Researcher: How does a binder grip a greasy patch ringed by charges? That is the problem at this largely helical site on a Peptidase MA superfamily protein from Cyclobacteriaceae.

The target: MKIKFLILYVGLLGFCALSQAQDKPLLTEWRIGESAVFYSQDQEVSAQFSGEICSEANSFFQKTLEDLEVEFKIYVLSEEDWPHYTDPNLIYGMPHFIPNEKRLVVAAEDNIFWRMQLPDFPSLSSPYKELFPMTYSLNDEVSSRYFFDLLPVHELGHAWASKAGLNTQRNWLSEIMCNLMLHTFIAEERGEFLGALELLPMYWSNEDQSDYSFRTLEQFQDNYWEIGTQSPRNYAWYQYRFHNAARKLYNEGGADVLINLWSFLSSNQETLEDEALLEGLRDEVHPYFEELWNEW

The starting minibinder: MSKKEAREVRREADRKLDKMIDEAKAKGDKKYDSLLILYFRFARLGFSKLEKNAGKLKFAINNLDPDDLVDFLEDFLDSLD

Modeller: All structures and binding effects here are computed, and none is measured. The binder has 81 residues, so any higher residue number belongs to the target.

Researcher: Round one changes lysine 19 to arginine, tyrosine 39 to serine, phenylalanine 40 to leucine and phenylalanine 47 to isoleucine. Lys19 has no steady partner, Tyr39 hydrogen-bonds to Glu198, Arg247 and Asn251, Phe40 sits among Leu131, Leu199 and Met202, and Phe47 covers Glu188 through Gly191. Is binding compromised?

Modeller: Yes, severely, in the prediction. Arg19 pairs with Glu252 and Leu40 keeps most contacts, but Ser39 and Ile47 disengage, probably lacking the reach of the rings.

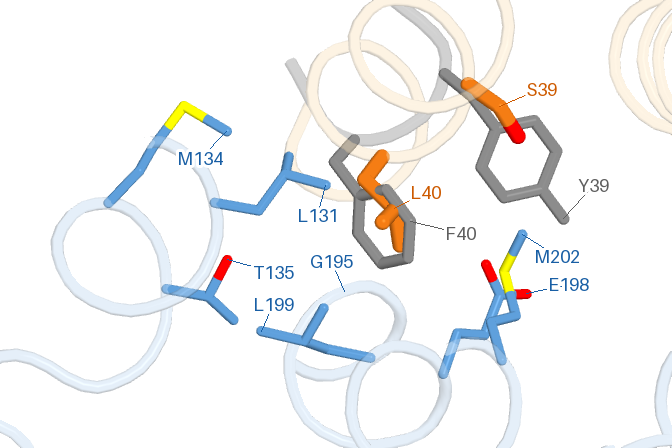
Phenylalanine 40 to leucine and tyrosine 39 to serine, old side chains gray and new orange, with target residues including Leu131 and Glu198 in blue. Only one of the repeated predictions is pictured each time, with dashes for its possible hydrogen bonds; only those that persist from model to model count as bonds in the text.

Researcher: Round two changes arginine 11 to leucine, aspartate 18 to threonine and tyrosine 39 to serine. Arg11 hydrogen-bonds to the backbone of Asn251 and Glu252; Asp18 forms salt bridges with Arg247 and Lys248. Is this a weaker binder?

Modeller: Far weaker, as modelled. Leu11 touches Tyr250, Thr18 touches Asn251 and Ser39 holds nothing, suggesting that light packing cannot replace the polar network.

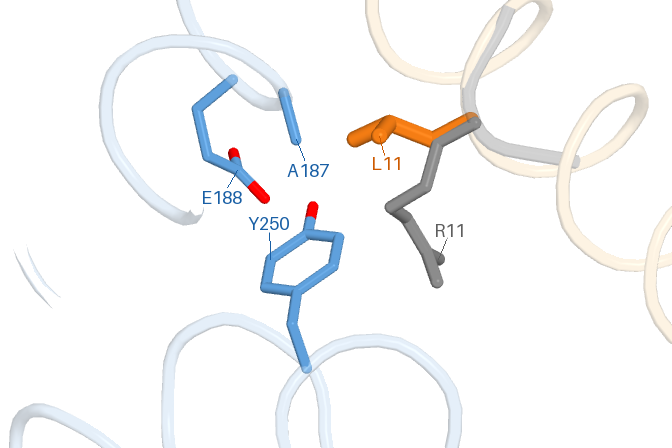
Arginine 11 to leucine near Tyr250, with the old binder laid onto the new pose.

Researcher: Round three changes arginine 11 to tyrosine, alanine 43 to methionine and phenylalanine 47 to tyrosine. Ala43 only grazes the helix around Gly195. How does binding compare?

Modeller: It is predicted to be much weaker. Tyr11 keeps arginine's contacts and Met43 meets Leu194, but Tyr47 loosens and Tyr39 loses Asn251. The added bulk may disturb the fit.

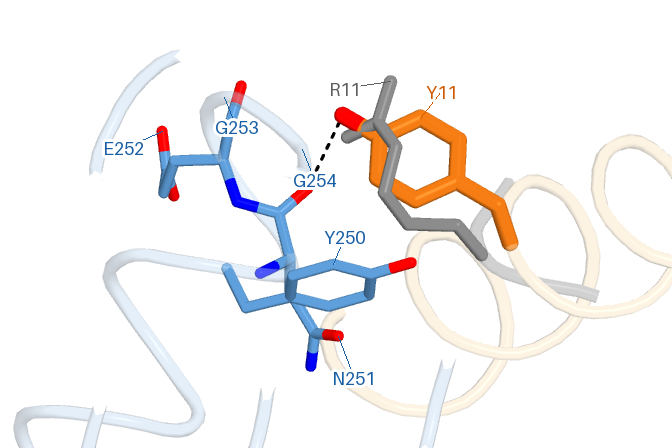
Arginine 11 to tyrosine beside Tyr250 through Gly254.

Researcher: Round four changes lysine 3 to arginine, aspartate 33 to phenylalanine and phenylalanine 40 to leucine. Lys3 is free, while Asp33 rests on Ser126 and Pro127. Is that bad news?

Modeller: No, predicted binding improves, and this becomes the running best. Arg3 brushes Glu189, Leu40 occupies the greasy patch, and Phe33 lies against Ser125, Pro127 and Tyr128. That packing may help, as may a new hydrogen bond from Tyr32 to Asn206.

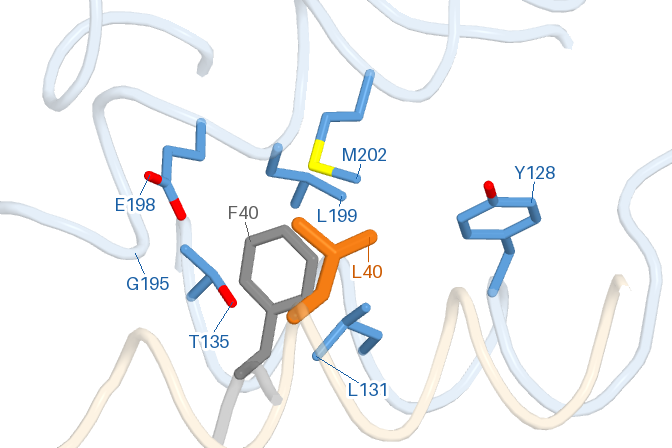
Phenylalanine 40 to leucine among Leu131, Leu199 and Met202.

Researcher: Round five changes arginine 10 to glutamate, aspartate 14 to glutamate, isoleucine 37 to valine and phenylalanine 47 to isoleucine. Arg10 hydrogen-bonds to Gly191's backbone, Asp14 skims Leu194 and Asn251, and Ile37 contacts Pro127 and Tyr128. What is expected?

Modeller: Greatly diminished binding is expected. Glu10 loses the backbone bond, Val37 loses Tyr128 and Ile47 disengages. Glu14 also approaches Glu198, which probably repels it.

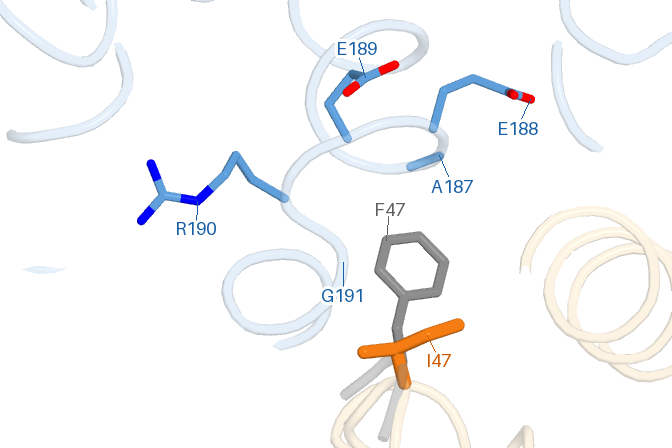
Phenylalanine 47 to isoleucine beside Glu188 through Gly191.

Researcher: Round six changes aspartate 14 to alanine, alanine 26 to lysine, lysine 30 to proline and phenylalanine 33 to glutamate. Only Phe33, around Pro127, makes substantial contact beforehand. Does binding suffer?

Modeller: No, it strengthens in the prediction, and all four mutations carry forward. Glu33 hydrogen-bonds to Ser125 and still meets Tyr128. Ala14 removes an acid near Glu198, and Pro30, which like Lys26 lacks target contacts, might stiffen its loop. Their contributions cannot be separated.

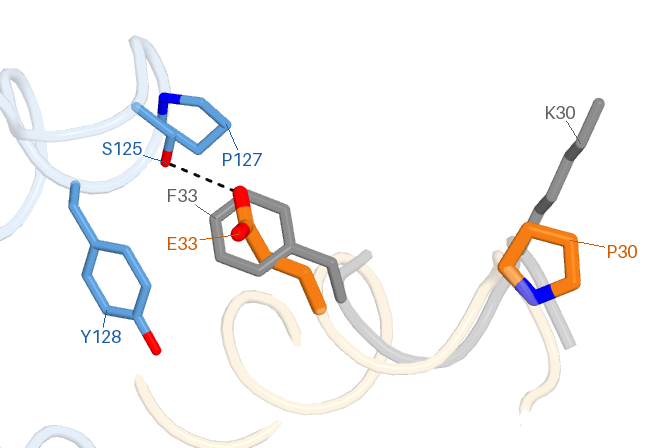
Phenylalanine 33 to glutamate and lysine 30 to proline, with Ser125, Pro127 and Tyr128.

Researcher: Round seven changes isoleucine 21 to phenylalanine, isoleucine 37 to methionine and tyrosine 39 to tryptophan. Ile21 grazes Met202, and Tyr39 now bonds to Glu198 and Asn251. Is this binder weaker?

Modeller: Much weaker, as computed. Phe21 adds little, Met37 trades Tyr128 for Glu130 and Leu131, and Trp39 loses Asn251. Lys25 and Tyr32 release Asn206, so the larger groups may shift the binder.

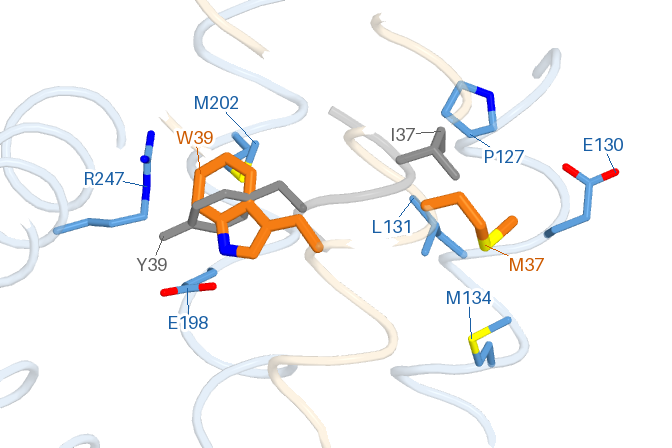
Tyrosine 39 to tryptophan and isoleucine 37 to methionine, with Leu131, Glu198 and Arg247.

Researcher: Round eight changes arginine 7 to glutamate, aspartate 18 to tyrosine, lysine 19 to leucine and tyrosine 39 to phenylalanine. Arg7 pairs with Glu188 and Glu189. How does this compare with the running best?

Modeller: Predicted binding is far poorer, with no reliable placement to read contacts from. Reversing a charge and removing Asp18's carboxylate and Tyr39's hydroxyl are plausible causes.

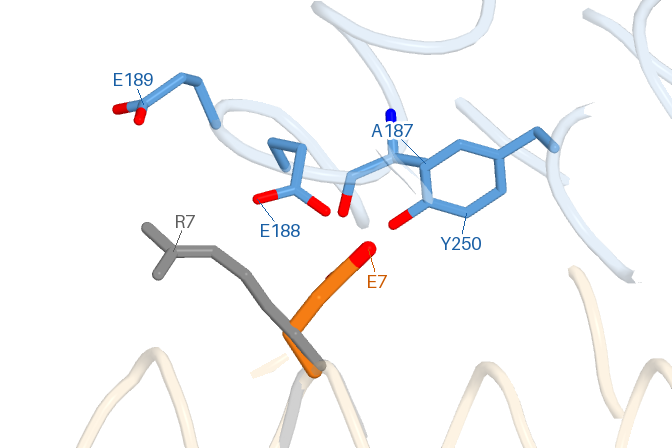
Arginine 7 to glutamate near Glu188 and Glu189, with the variant laid onto the earlier pose.

Researcher: Round nine changes arginine 7 to lysine, leucine 36 to glutamine and arginine 44 to asparagine. Leu36 skims Tyr128, Met202 and Asn206; Arg44 bonds to Met134's backbone. Is this bad for binding?

Modeller: Neither good nor bad in the prediction, so the running best stays. Lys7 keeps the Glu188 salt bridge, while Gln36 hydrogen-bonds to Tyr128 and Asn44 to Thr135, apparently an even exchange.

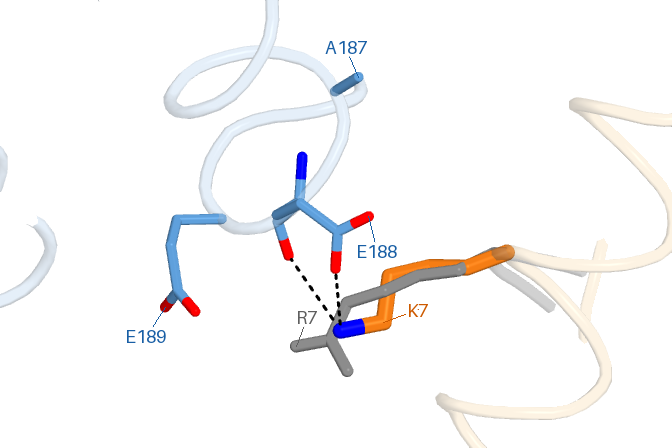
Arginine 7 to lysine beside Glu188 and Glu189.

Researcher: Round ten changes arginine 10 to glutamate, arginine 15 to histidine, isoleucine 37 to leucine and phenylalanine 47 to tyrosine. Arg15 leans on Asn251 and Glu252. What outcome is likely?

Modeller: Diminished binding is predicted. His15 preserves those contacts, but Glu10 loses Gly191, Leu37 swaps Tyr128 for Leu131 and Tyr47 disengages. Any of these could contribute.

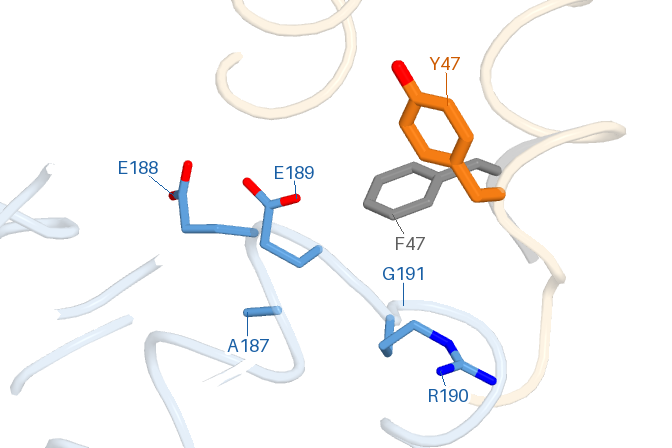
Phenylalanine 47 to tyrosine beside Glu188 through Gly191.

Researcher: Round eleven changes arginine 10 to asparagine, arginine 11 to leucine, glutamate 33 to lysine and isoleucine 37 to methionine. Both arginines hold target backbone, and the other two meet Tyr128. Does this compromise binding?

Modeller: Yes, heavily, as modelled. Asn10 detaches, Leu11 keeps only Tyr250, and Lys33 and Met37 touch Pro127 but lose Tyr128. Hydrogen bonds lost at both ends of the site probably matter.

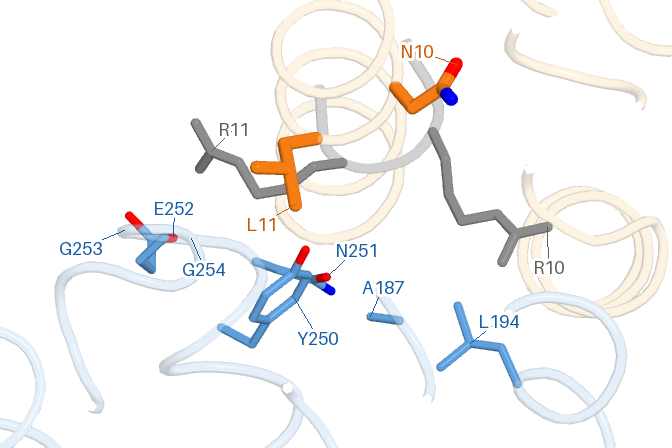
Arginine 11 to leucine and arginine 10 to asparagine, with Leu194, Tyr250 and Asn251.

Researcher: Round twelve changes arginine 15 to threonine, isoleucine 37 to methionine and arginine 44 to tryptophan, at contacts with Glu252, Tyr128 and Met134 respectively. Does it make a weaker binder?

Modeller: A far weaker one is predicted. Thr15 bonds to Asn251's backbone and Trp44 spreads over Met134, Thr135 and Gly195. However, Met37 leaves Tyr128, and Arg11, Asp18 and Tyr32 lose hydrogen bonds, which may outweigh those gains.

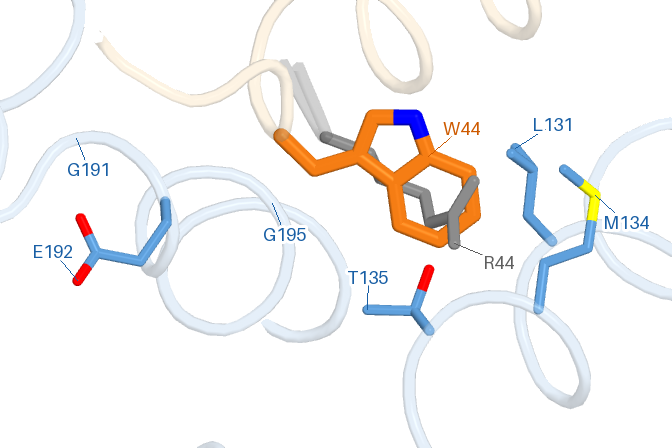
Arginine 44 to tryptophan against Met134, Thr135 and Gly195.

Researcher: Round thirteen changes arginine 10 to isoleucine, aspartate 18 to threonine and isoleucine 37 to leucine, at contacts with Gly191, Arg247 and Pro127 respectively. How does it bind by comparison?

Modeller: Much more weakly, by prediction, and its position is too uncertain to assign contacts. Threonine cannot supply aspartate's salt bridges, nor isoleucine arginine's hydrogen bonding, which may explain it.

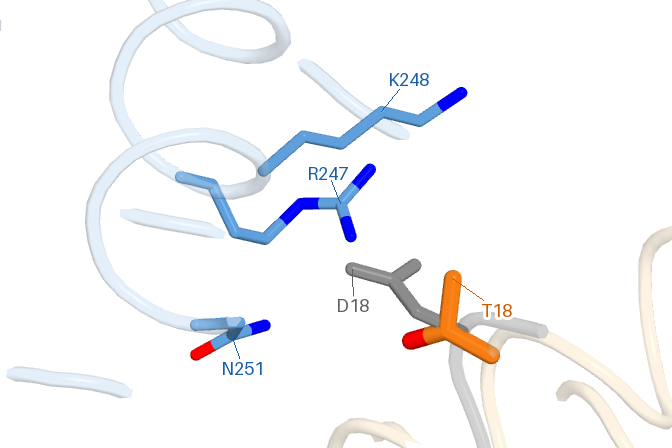
Aspartate 18 to threonine near Arg247, Lys248 and Asn251.

Researcher: Round fourteen changes arginine 11 to asparagine, glutamate 33 to aspartate, arginine 44 to lysine and leucine 45 to isoleucine. Glu33 holds Ser125, and Leu45, in a loop, brushes Gly191. Is it bad news?

Modeller: Yes, predicted binding drops sharply. Lys44 keeps the Met134 bond and Ile45 sits free. Asn11 and Asp33 merely touch Tyr250 and Pro127, probably being too short for the former hydrogen bonds.

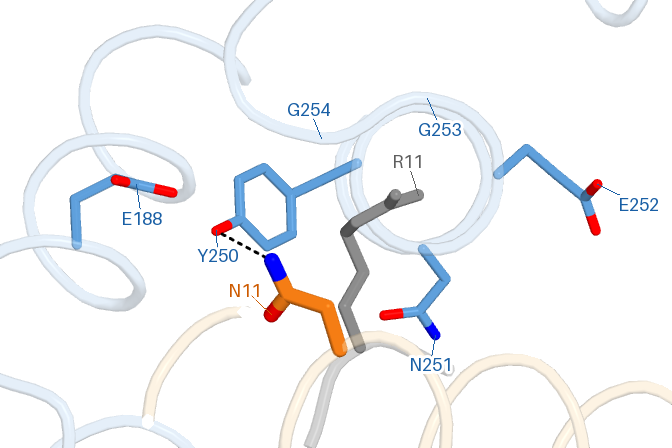
Arginine 11 to asparagine beside Tyr250 through Gly254.

Researcher: Round fifteen changes arginine 10 to tyrosine, arginine 11 to tyrosine and aspartate 18 to phenylalanine, where the binder's first helix holds Gly191, Asn251 and Lys248. What is the expectation?

Modeller: Greatly reduced binding is predicted, and no trustworthy arrangement emerges. Rings may be poor substitutes along this charged face.

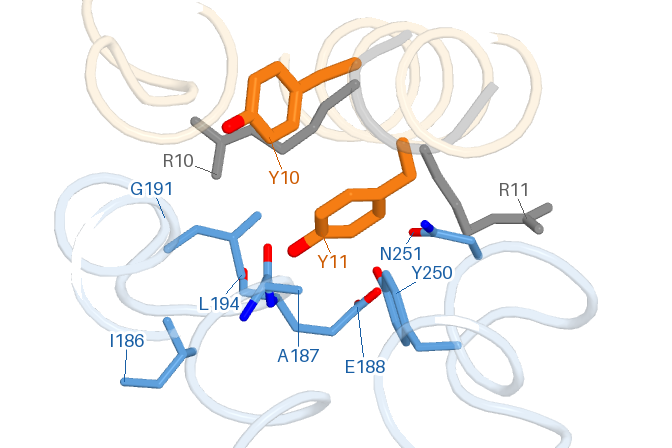
Arginines 10 and 11 to tyrosine near Gly191 and Tyr250, with the variant laid onto the earlier pose.

Researcher: Round sixteen changes arginine 11 to glutamate, aspartate 18 to serine and tyrosine 32 to tryptophan. The first two hold Asn251, and Tyr32 holds Asn206. Is binding compromised?

Modeller: Yes, badly, as computed. Glu11 bonds to Gly254's backbone instead, Ser18 loses the salt bridges and Trp32 moves to Pro127. An acid probably suits the carbonyl-rich end of a target helix poorly.

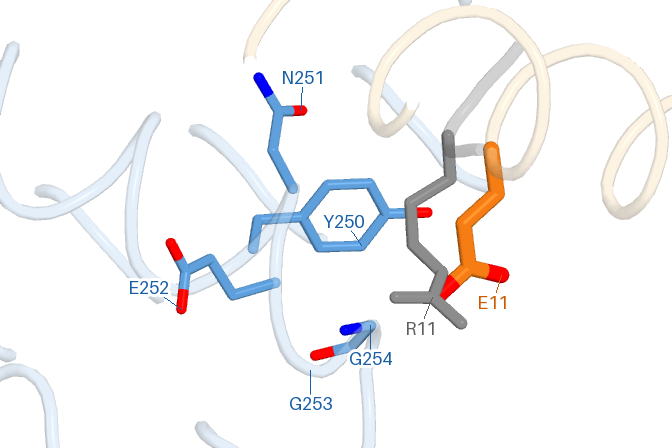
Arginine 11 to glutamate beside Tyr250 through Gly254.

Researcher: Which design is best overall?

Modeller: The predictions favor the one from round six, with Arg3, Ala14, Lys26, Pro30, Glu33 and Leu40.

Its sequence: MSRKEAREVRREAARKLDKMIDEAKKKGDPKYESLLILYLRFARLGFSKLEKNAGKLKFAINNLDPDDLVDFLEDFLDSLD

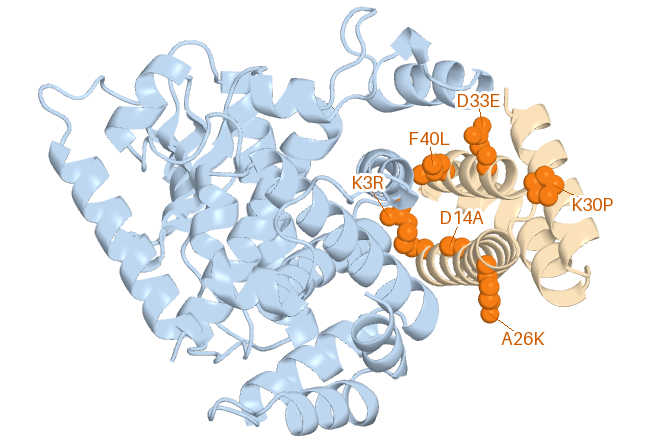
The final complex, target pale blue and binder pale orange, with side chains that differ from the start as orange spheres.

Researcher: What does this target want from a binder?

Modeller: On the binder's first helix, the predictions favor a positive charge at 7 for Glu188, arginines at 10 and 11 to reach target backbone, and aspartate at 18 for Arg247 and Lys248. On the second, they favor Tyr32, Glu33 and Tyr39 for hydrogen bonds, with Ile37 and Leu40 covering the hydrophobic surface. On the third, Phe47 maintains packing that isoleucine and tyrosine lose.

Because the mutations come in groups, these preferences are inferences. Positions 36 and 44 appear to accept glutamine and asparagine. The predictions argue against acids at 7, 10, 11 and 14, against shortening side chains that reach polar partners, and against trading hydrogen bonds for bulk.